Client: A histidine with an arginine right beside it is the signature of this site, on a histidine phosphatase family protein from Chloroflexota.

The target sequence, possibly one domain of the protein, is: MRIRLRAKDITTLPDIALIRHSISQPVPGVSAHTWELTDLGVQRCAALADALRPYALSRLATSDEPKAVTTAETLHTHLNIAAPLIIEPAFRETRRESAAYFDNLGLFRSAIREAMKDAEHVIFGEEAFNAARIRFTTALDALIAAHPGESLGVVTHGTIMAMVLTHWTGVDAYSTWAALEMPAFAVVSGPGRHLVEFKPALDVP

The starting minibinder, 76 residues long, is: SERRREANERPLSAEDQALLEQKKAALHEAEANGGDAAQRRQLQLEYQEARRRAMKARGEITEEEDAEPKPLYNGG

Here is the predicted structure of the unmutated complex.
Amino acid sequence: MRIRLRAKDITTLPDIALIRHSISQPVPGVSAHTWELTDLGVQRCAALADALRPYALSRLATSDEPKAVTTAETLHTHLNIAAPLIIEPAFRETRRESAAYFDNLGLFRSAIREAMKDAEHVIFGEEAFNAARIRFTTALDALIAAHPGESLGVVTHGTIMAMVLTHWTGVDAYSTWAALEMPAFAVVSGPGRHLVEFKPALDVP
Amino acid sequence: SERRREANERPLSAEDQALLEQKKAALHEAEANGGDAAQRRQLQLEYQEARRRAMKARGEITEEEDAEPKPLYNGG
Repeated sequence: MRIRLRAKDITTLPDIALIRHSISQPVPGVSAHTWELTDLGVQRCAALADALRPYALSRLATSDEPKAVTTAETLHTHLNIAAPLIIEPAFRETRRESAAYFDNLGLFRSAIREAMKDAEHVIFGEEAFNAARIRFTTALDALIAAHPGESLGVVTHGTIMAMVLTHWTGVDAYSTWAALEMPAFAVVSGPGRHLVEFKPALDVP
Repeated sequence: SERRREANERPLSAEDQALLEQKKAALHEAEANGGDAAQRRQLQLEYQEARRRAMKARGEITEEEDAEPKPLYNGG
């Protein structure tokens, strides 16, 4: 759902777009943080840009993981953003580089749900989900302060995006996470961080 | 899918519930006591196995799904 105020009011309020990277290629036995976008993933970035264009983002920042960087670079080109892309490691996914192997998708989803419910503890991997959320929002608040009045896009990952959206808006973390496809985005208004649009999936092949 | 939604409505046995609570508590304790990475990872694995057992008991994982060749998964 998209809620619009008077055009003048909307254009003077900064928006923050959280963007989940596009489709990456899983590599068995290799931590997800190194995976690369597929060709289809790159192609989908055109539709992602079309959907984001109305927000007139003046600057993009990204997780430093390759799939996020490639998504951000492709968006940067499609949106013709003049400001250089900002790469910020604090926007990485919840850290699970040494995580227990999951050989069942349902078990993985259950582990995510439990880690979201028990977010002060490390249920799997190396990082409590609320610790990841804190590092993300701390870095983002600093970025916003450095660019007053700008509407910003941040390319990031599914789990951390859901945690941040829950923190700002109260949406259920697990159902938000489960709905996200690749790519996806959510836009909140600054300064109140009220949800303007949640686009968990694009209409793409 | 329908089977999984229906299974989520079934209560766990007292034994399965106790096992889940025990393994989660052990994981929290090792974290609080500064257990080394290997100990914490082992306890994470034990908790996931207790969760797998509980999910199978509730029909959320079928025996067929549990036996299938499986991708390595830790995606974001």

Consultant: Its second and third helices lie against the target around Ile123 and Leu107, and its tail reaches target Arg20, next to that histidine, His21. All structures and outcomes here are computed, so experiments might show something different. Each design is compared with the parent, the best design so far.

Client: What does Q44R+L45I+G76N do?

Consultant: It brings a large predicted loss. In the parent, binder Gln44 on helix 3 rests against target Ile123 and Phe124 and hydrogen-bonds to the Gly125 backbone. The variant cannot be placed reliably, so its contacts offer no explanation.

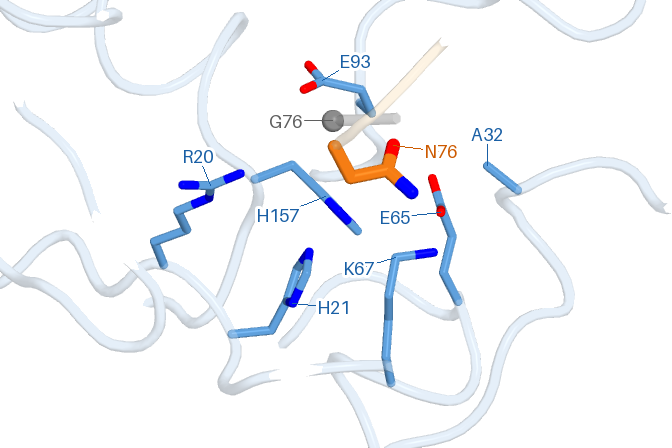
G76N is shown near target Arg20, His21 and Lys67, with the old residue gray, the new one orange and the target's residues blue. Throughout, dashed lines are the polar contacts of just the one model drawn; some don't hold up in repeat predictions, and the text doesn't count them.

Client: And R51L+G76E?

Consultant: Predicted binding is improved. On helix 3, Leu51 trades arginine's bonds to target Ser110 and Glu114 for packing across Leu107, Ser110, Ala111 and Glu114. At the binder's tip, Glu76 keeps the backbone bond to target Arg20 and adds salt bridges to Arg20 and Lys67. Either the broader packing or the charge pairing could be responsible, and both swaps enter the parent.

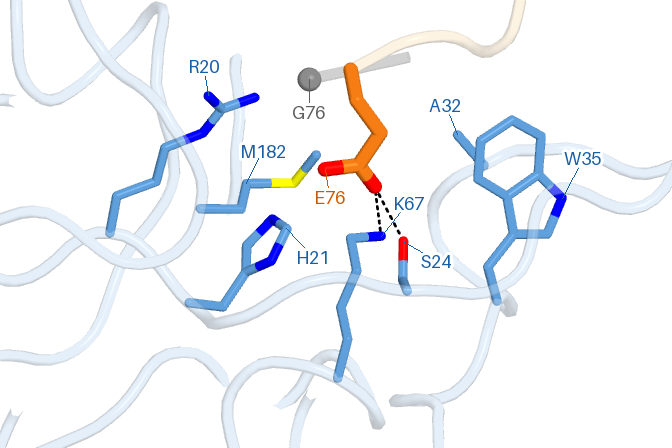
G76E is shown with target Arg20, Ser24, Trp35 and Lys67.

Client: How about M55R+K70D+N74E?

Consultant: The modelled interface deteriorates sharply. Arg55 loses methionine's contact with target Leu107. Binder Asp70 gains a backbone bond to target Asp103, but binder Tyr73 loses its own to Phe102, and Glu74 only grazes target Phe108. The added charges may unsettle both helix and tail.

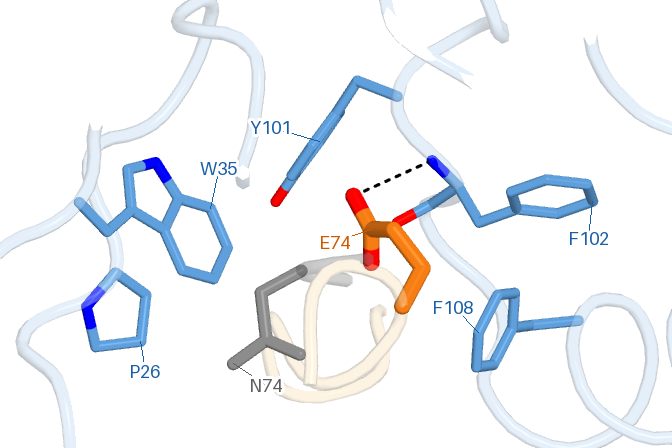
N74E is shown with target Trp35 and Phe108.

Client: What comes of K24I+M55I?

Consultant: Predicted binding is essentially unchanged, so the parent stays. Ile24 on helix 2 loosens the contact with target Ile123, while Ile55 still meets target Leu107 and Ser110, plausibly standing in for methionine.

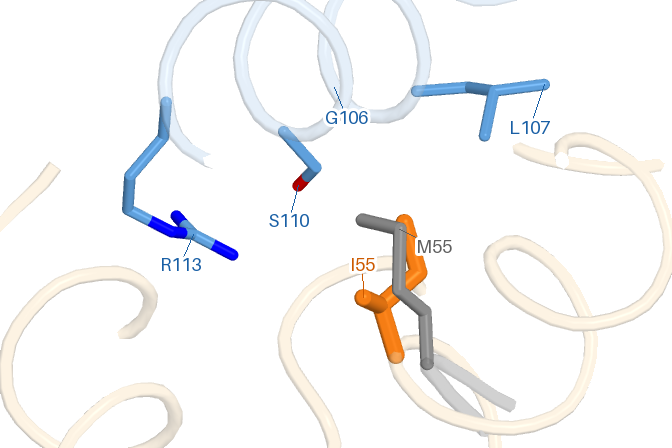
M55I is shown with target Leu107 and Ser110.

Client: And Y47R+L51H+E76M?

Consultant: Predicted binding is greatly reduced. Arg47 on helix 3 forms a salt bridge with target Glu114 but gives up tyrosine's packing against Ile123. His51 keeps only target Leu107, and uncharged Met76 leaves target Arg20 and Lys67 for Phe108. Any of these losses could matter.

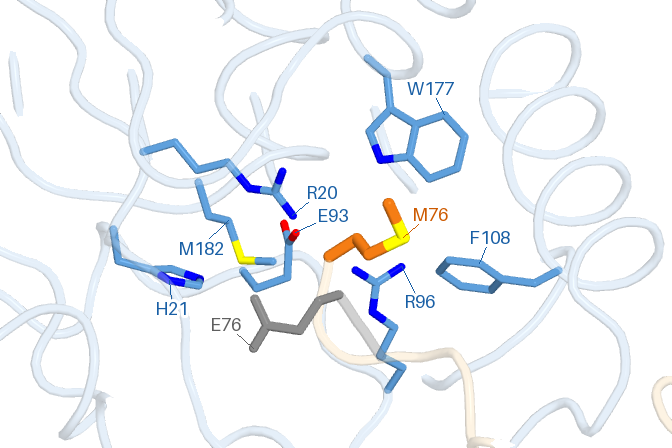
E76M is shown with target Arg20 and Phe108.

Client: How does E31D+L51I+K70E fare?

Consultant: There is no clear predicted change, and the swaps are not kept. The shorter Asp31 on helix 2 still bonds to target His121 but no longer reaches Val122, and Ile51 touches only target Leu107. A new backbone bond from binder Glu70 to target Asp103 may help compensate.

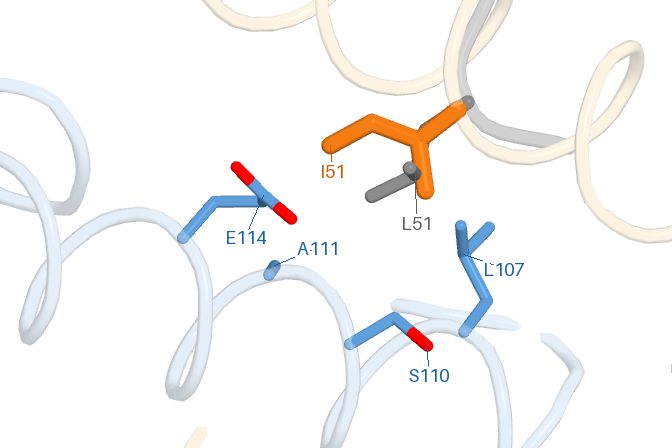
L51I is shown with target Leu107, Ser110, Ala111 and Glu114.

Client: What about Q44F alone?

Consultant: The predicted loss is large. Phe44 reaches target Ala100 and Phe102 as well as Ile123 and Phe124, but its ring cannot replace glutamine's hydrogen bond to the Gly125 backbone. Binder Tyr47 also loses its hold on target Glu114 and Ile123. This spot seems to suit a slim polar side chain better than a bulky ring.

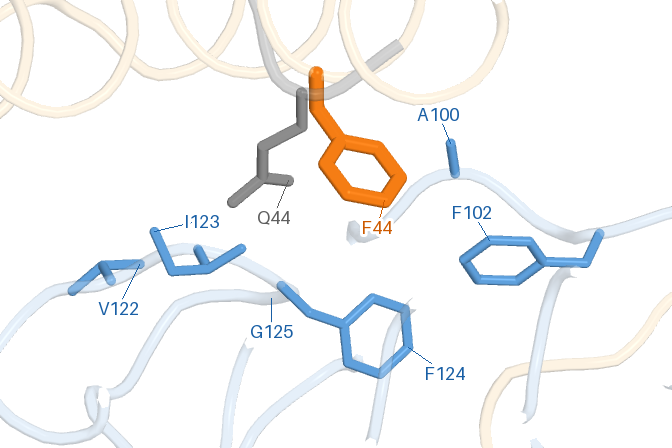
Q44F is shown with target Phe102, Ile123, Phe124 and Gly125.

Client: And Y47N+R52P?

Consultant: Predicted binding falls steeply. Asn47 hardly reaches target Ile123, and Pro52 gives up arginine's salt bridge to target Asp103 and its contact with Leu107. Proline may also distort helix 3, which would fit binder Gln44 losing its bond to target Gly125.

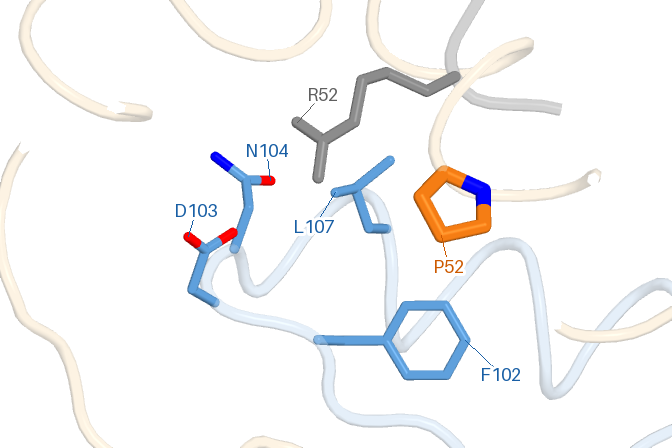
R52P is shown with target Phe102, Asp103 and Leu107.

Client: What happens with K24A+R41M+R52K?

Consultant: It gives a large predicted loss. In the parent, Lys24 leans on target Ile123 and Arg52 pairs with target Asp103. No dependable arrangement emerges for the variant, so the cause stays open.

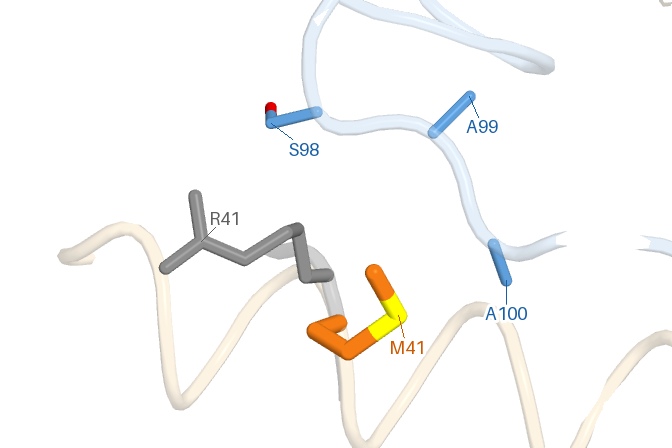
R41M, overlaid on the parent's pose, is shown with target Ser98, Ala99 and Ala100.

Client: And L27A+P71F+E76T?

Consultant: The modelled interface deteriorates badly. Little Ala27 on helix 2 loses leucine's contact with target Ile123. Thr76 bonds to target His21 but cannot form glutamate's salt bridges. Phe71 finds target Pro28, apparently too little to make up the difference.

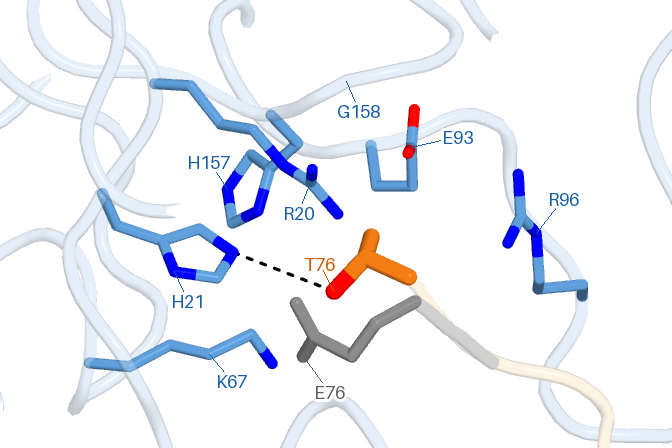
E76T is shown with target Arg20, His21, Lys67 and Glu93.

Client: What does K24D+L27M+K70A do?

Consultant: Predicted binding is reduced. Met27 preserves the contact with target Ile123, but Asp24 puts a negative charge near target Asp118, where repulsion is plausible. Ala70 only brushes target Asp103, which lysine lies against in the parent.

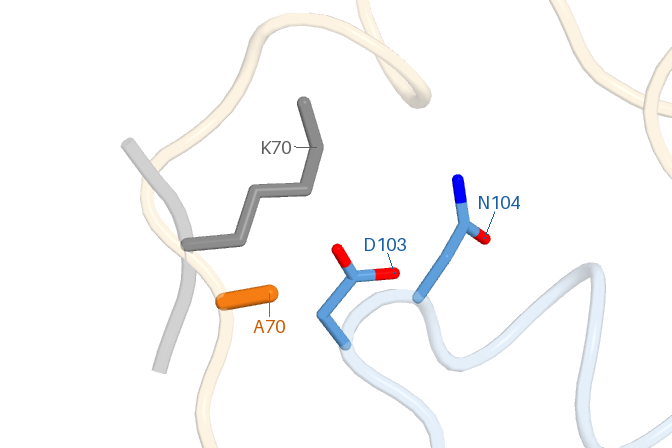
K70A is shown with target Asp103 and Asn104.

Client: How about A57G+K70N+L72I?

Consultant: That is a predicted gain, and this design becomes the parent. In the binder's tail, Asn70 pairs backbone to backbone with target Asp103, while Ile72 eases off target Tyr101. Gly57 has no lasting contact. Elsewhere, binder Glu60 gains a salt bridge to target Arg113. Both new bonds also appear in designs that fare worse, so the contacts do not fully explain the gain.

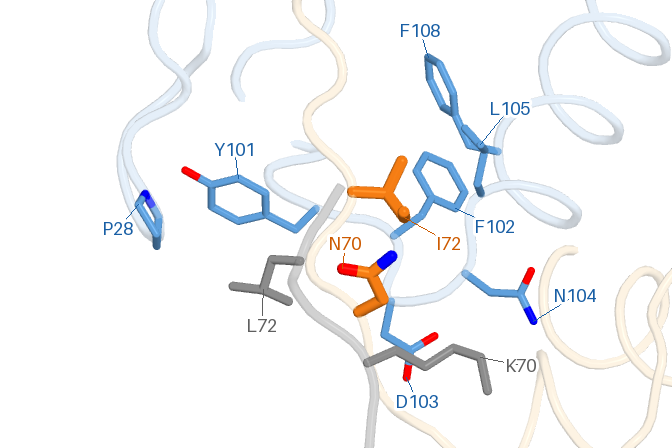
L72I and K70N are shown with target Tyr101, Phe102 and Asp103.

Client: And N8E alone?

Consultant: The modelled interface improves, and the swap is carried forward. On helix 1, Asn8 merely rests against target Arg113, whereas Glu8 forms a salt bridge with it and hydrogen-bonds to target Tyr174. Binder Arg4 also gains bonds to target Gly106 and Ser110. The matching charge probably helps seat this helix.

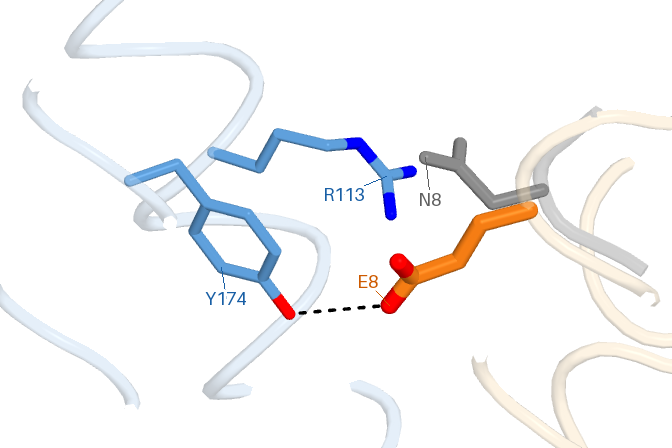
N8E is shown with target Arg113 and Tyr174.

Client: What about E60Q?

Consultant: Predicted binding is reduced. Glu60, in the loop after helix 3, bonds to target Ser110 and pairs with Arg113, while Gln60 only skims Ser110. The two side chains are similar in size, so the missing charge is the likely cause.

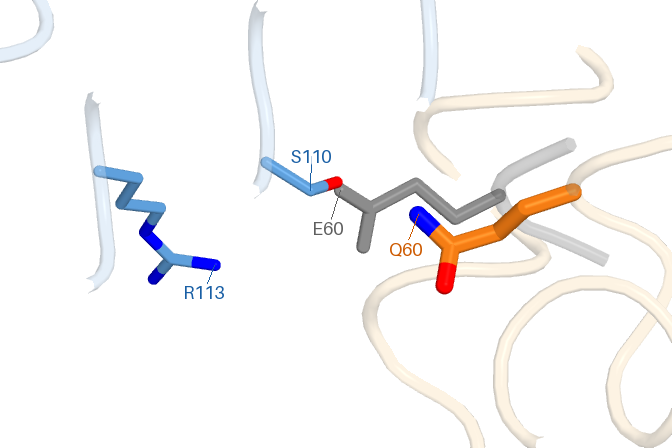
E60Q is shown with target Ser110 and Arg113.

Client: And R41Q+E76Y?

Consultant: Predicted binding stays about level, and the parent stands. Gln41 on helix 3 still bonds to target Ser98. Tyr76 leaves target Arg20, His21, Lys67 and His157 to lie against Leu105 and Phe108. The parent's Glu76 also sits near the target's acidic Glu65 and Glu93, so relief from repulsion and fresh packing may offset the lost bonds.

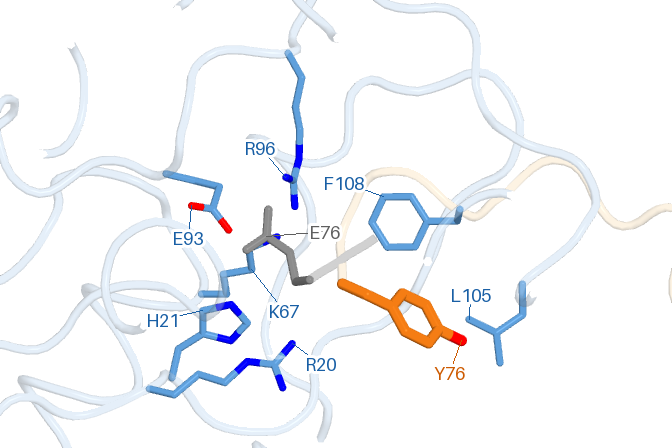
E76Y is shown with target Arg20, Lys67, Leu105 and Phe108.

Client: How does E31A+E65S+P71L fare?

Consultant: It brings a predicted loss. Ala31 cannot make glutamate's hydrogen bonds to target His121 and the Val122 backbone. Binder positions 65 and 71 are marginal contacts before and after, which makes E31A the likeliest cause, though nothing isolates it.

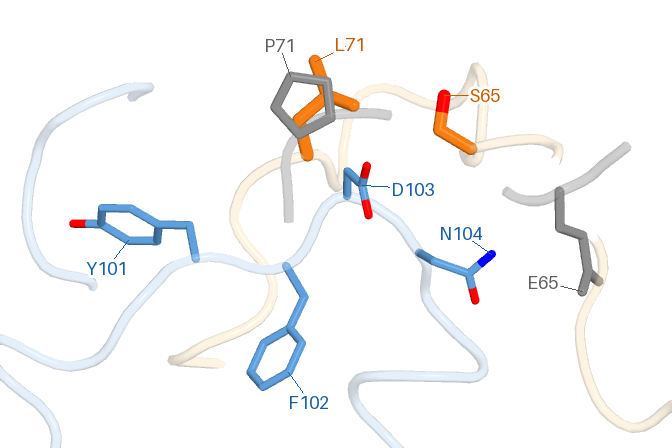
P71L and E65S are shown with target Phe102, Asp103 and Asn104.

Client: Which design is best overall?

Consultant: The one carrying N8E+R51L+A57G+K70N+L72I+G76E. Its predicted binding is greatly improved over the start, and its interface is modelled with confidence.

Its sequence is: SERRREAEERPLSAEDQALLEQKKAALHEAEANGGDAAQRRQLQLEYQEALRRAMKGRGEITEEEDAEPNPIYNGE

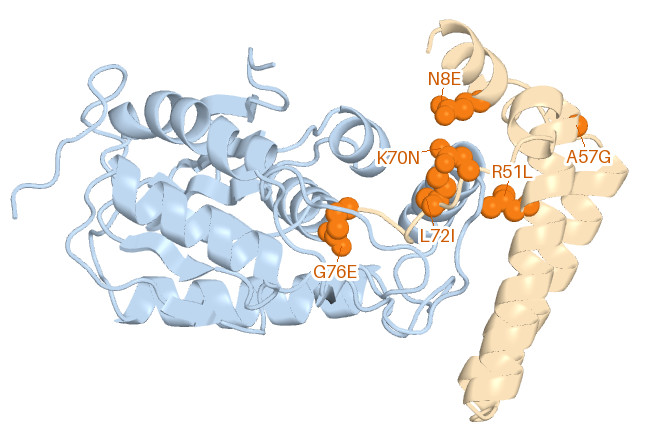
The whole final complex is shown with the target pale blue, the binder pale orange and the side chains that differ from the start as orange spheres.

Client: So what does this target want from a binder?

Consultant: The predictions favor acidic side chains at binder positions 8 and 60, facing target Arg113, and glutamine at 44, bonding to the target's Gly125 backbone. Single swaps support those choices.

Combined swaps suggest more tentatively an aliphatic residue at 51 against target Leu107, arginine at 52 for target Asp103, sizeable packing side chains at 27 and 47 around target Ile123, and a hydrogen-bond acceptor at 31 for target His121. At 76, glutamate suits target Arg20 and Lys67, though tyrosine appears workable through different contacts.

The predictions argue against a bulky ring at 44 or removing the charge at 60 and, less certainly, against proline at 52 or an acid beside target Asp118.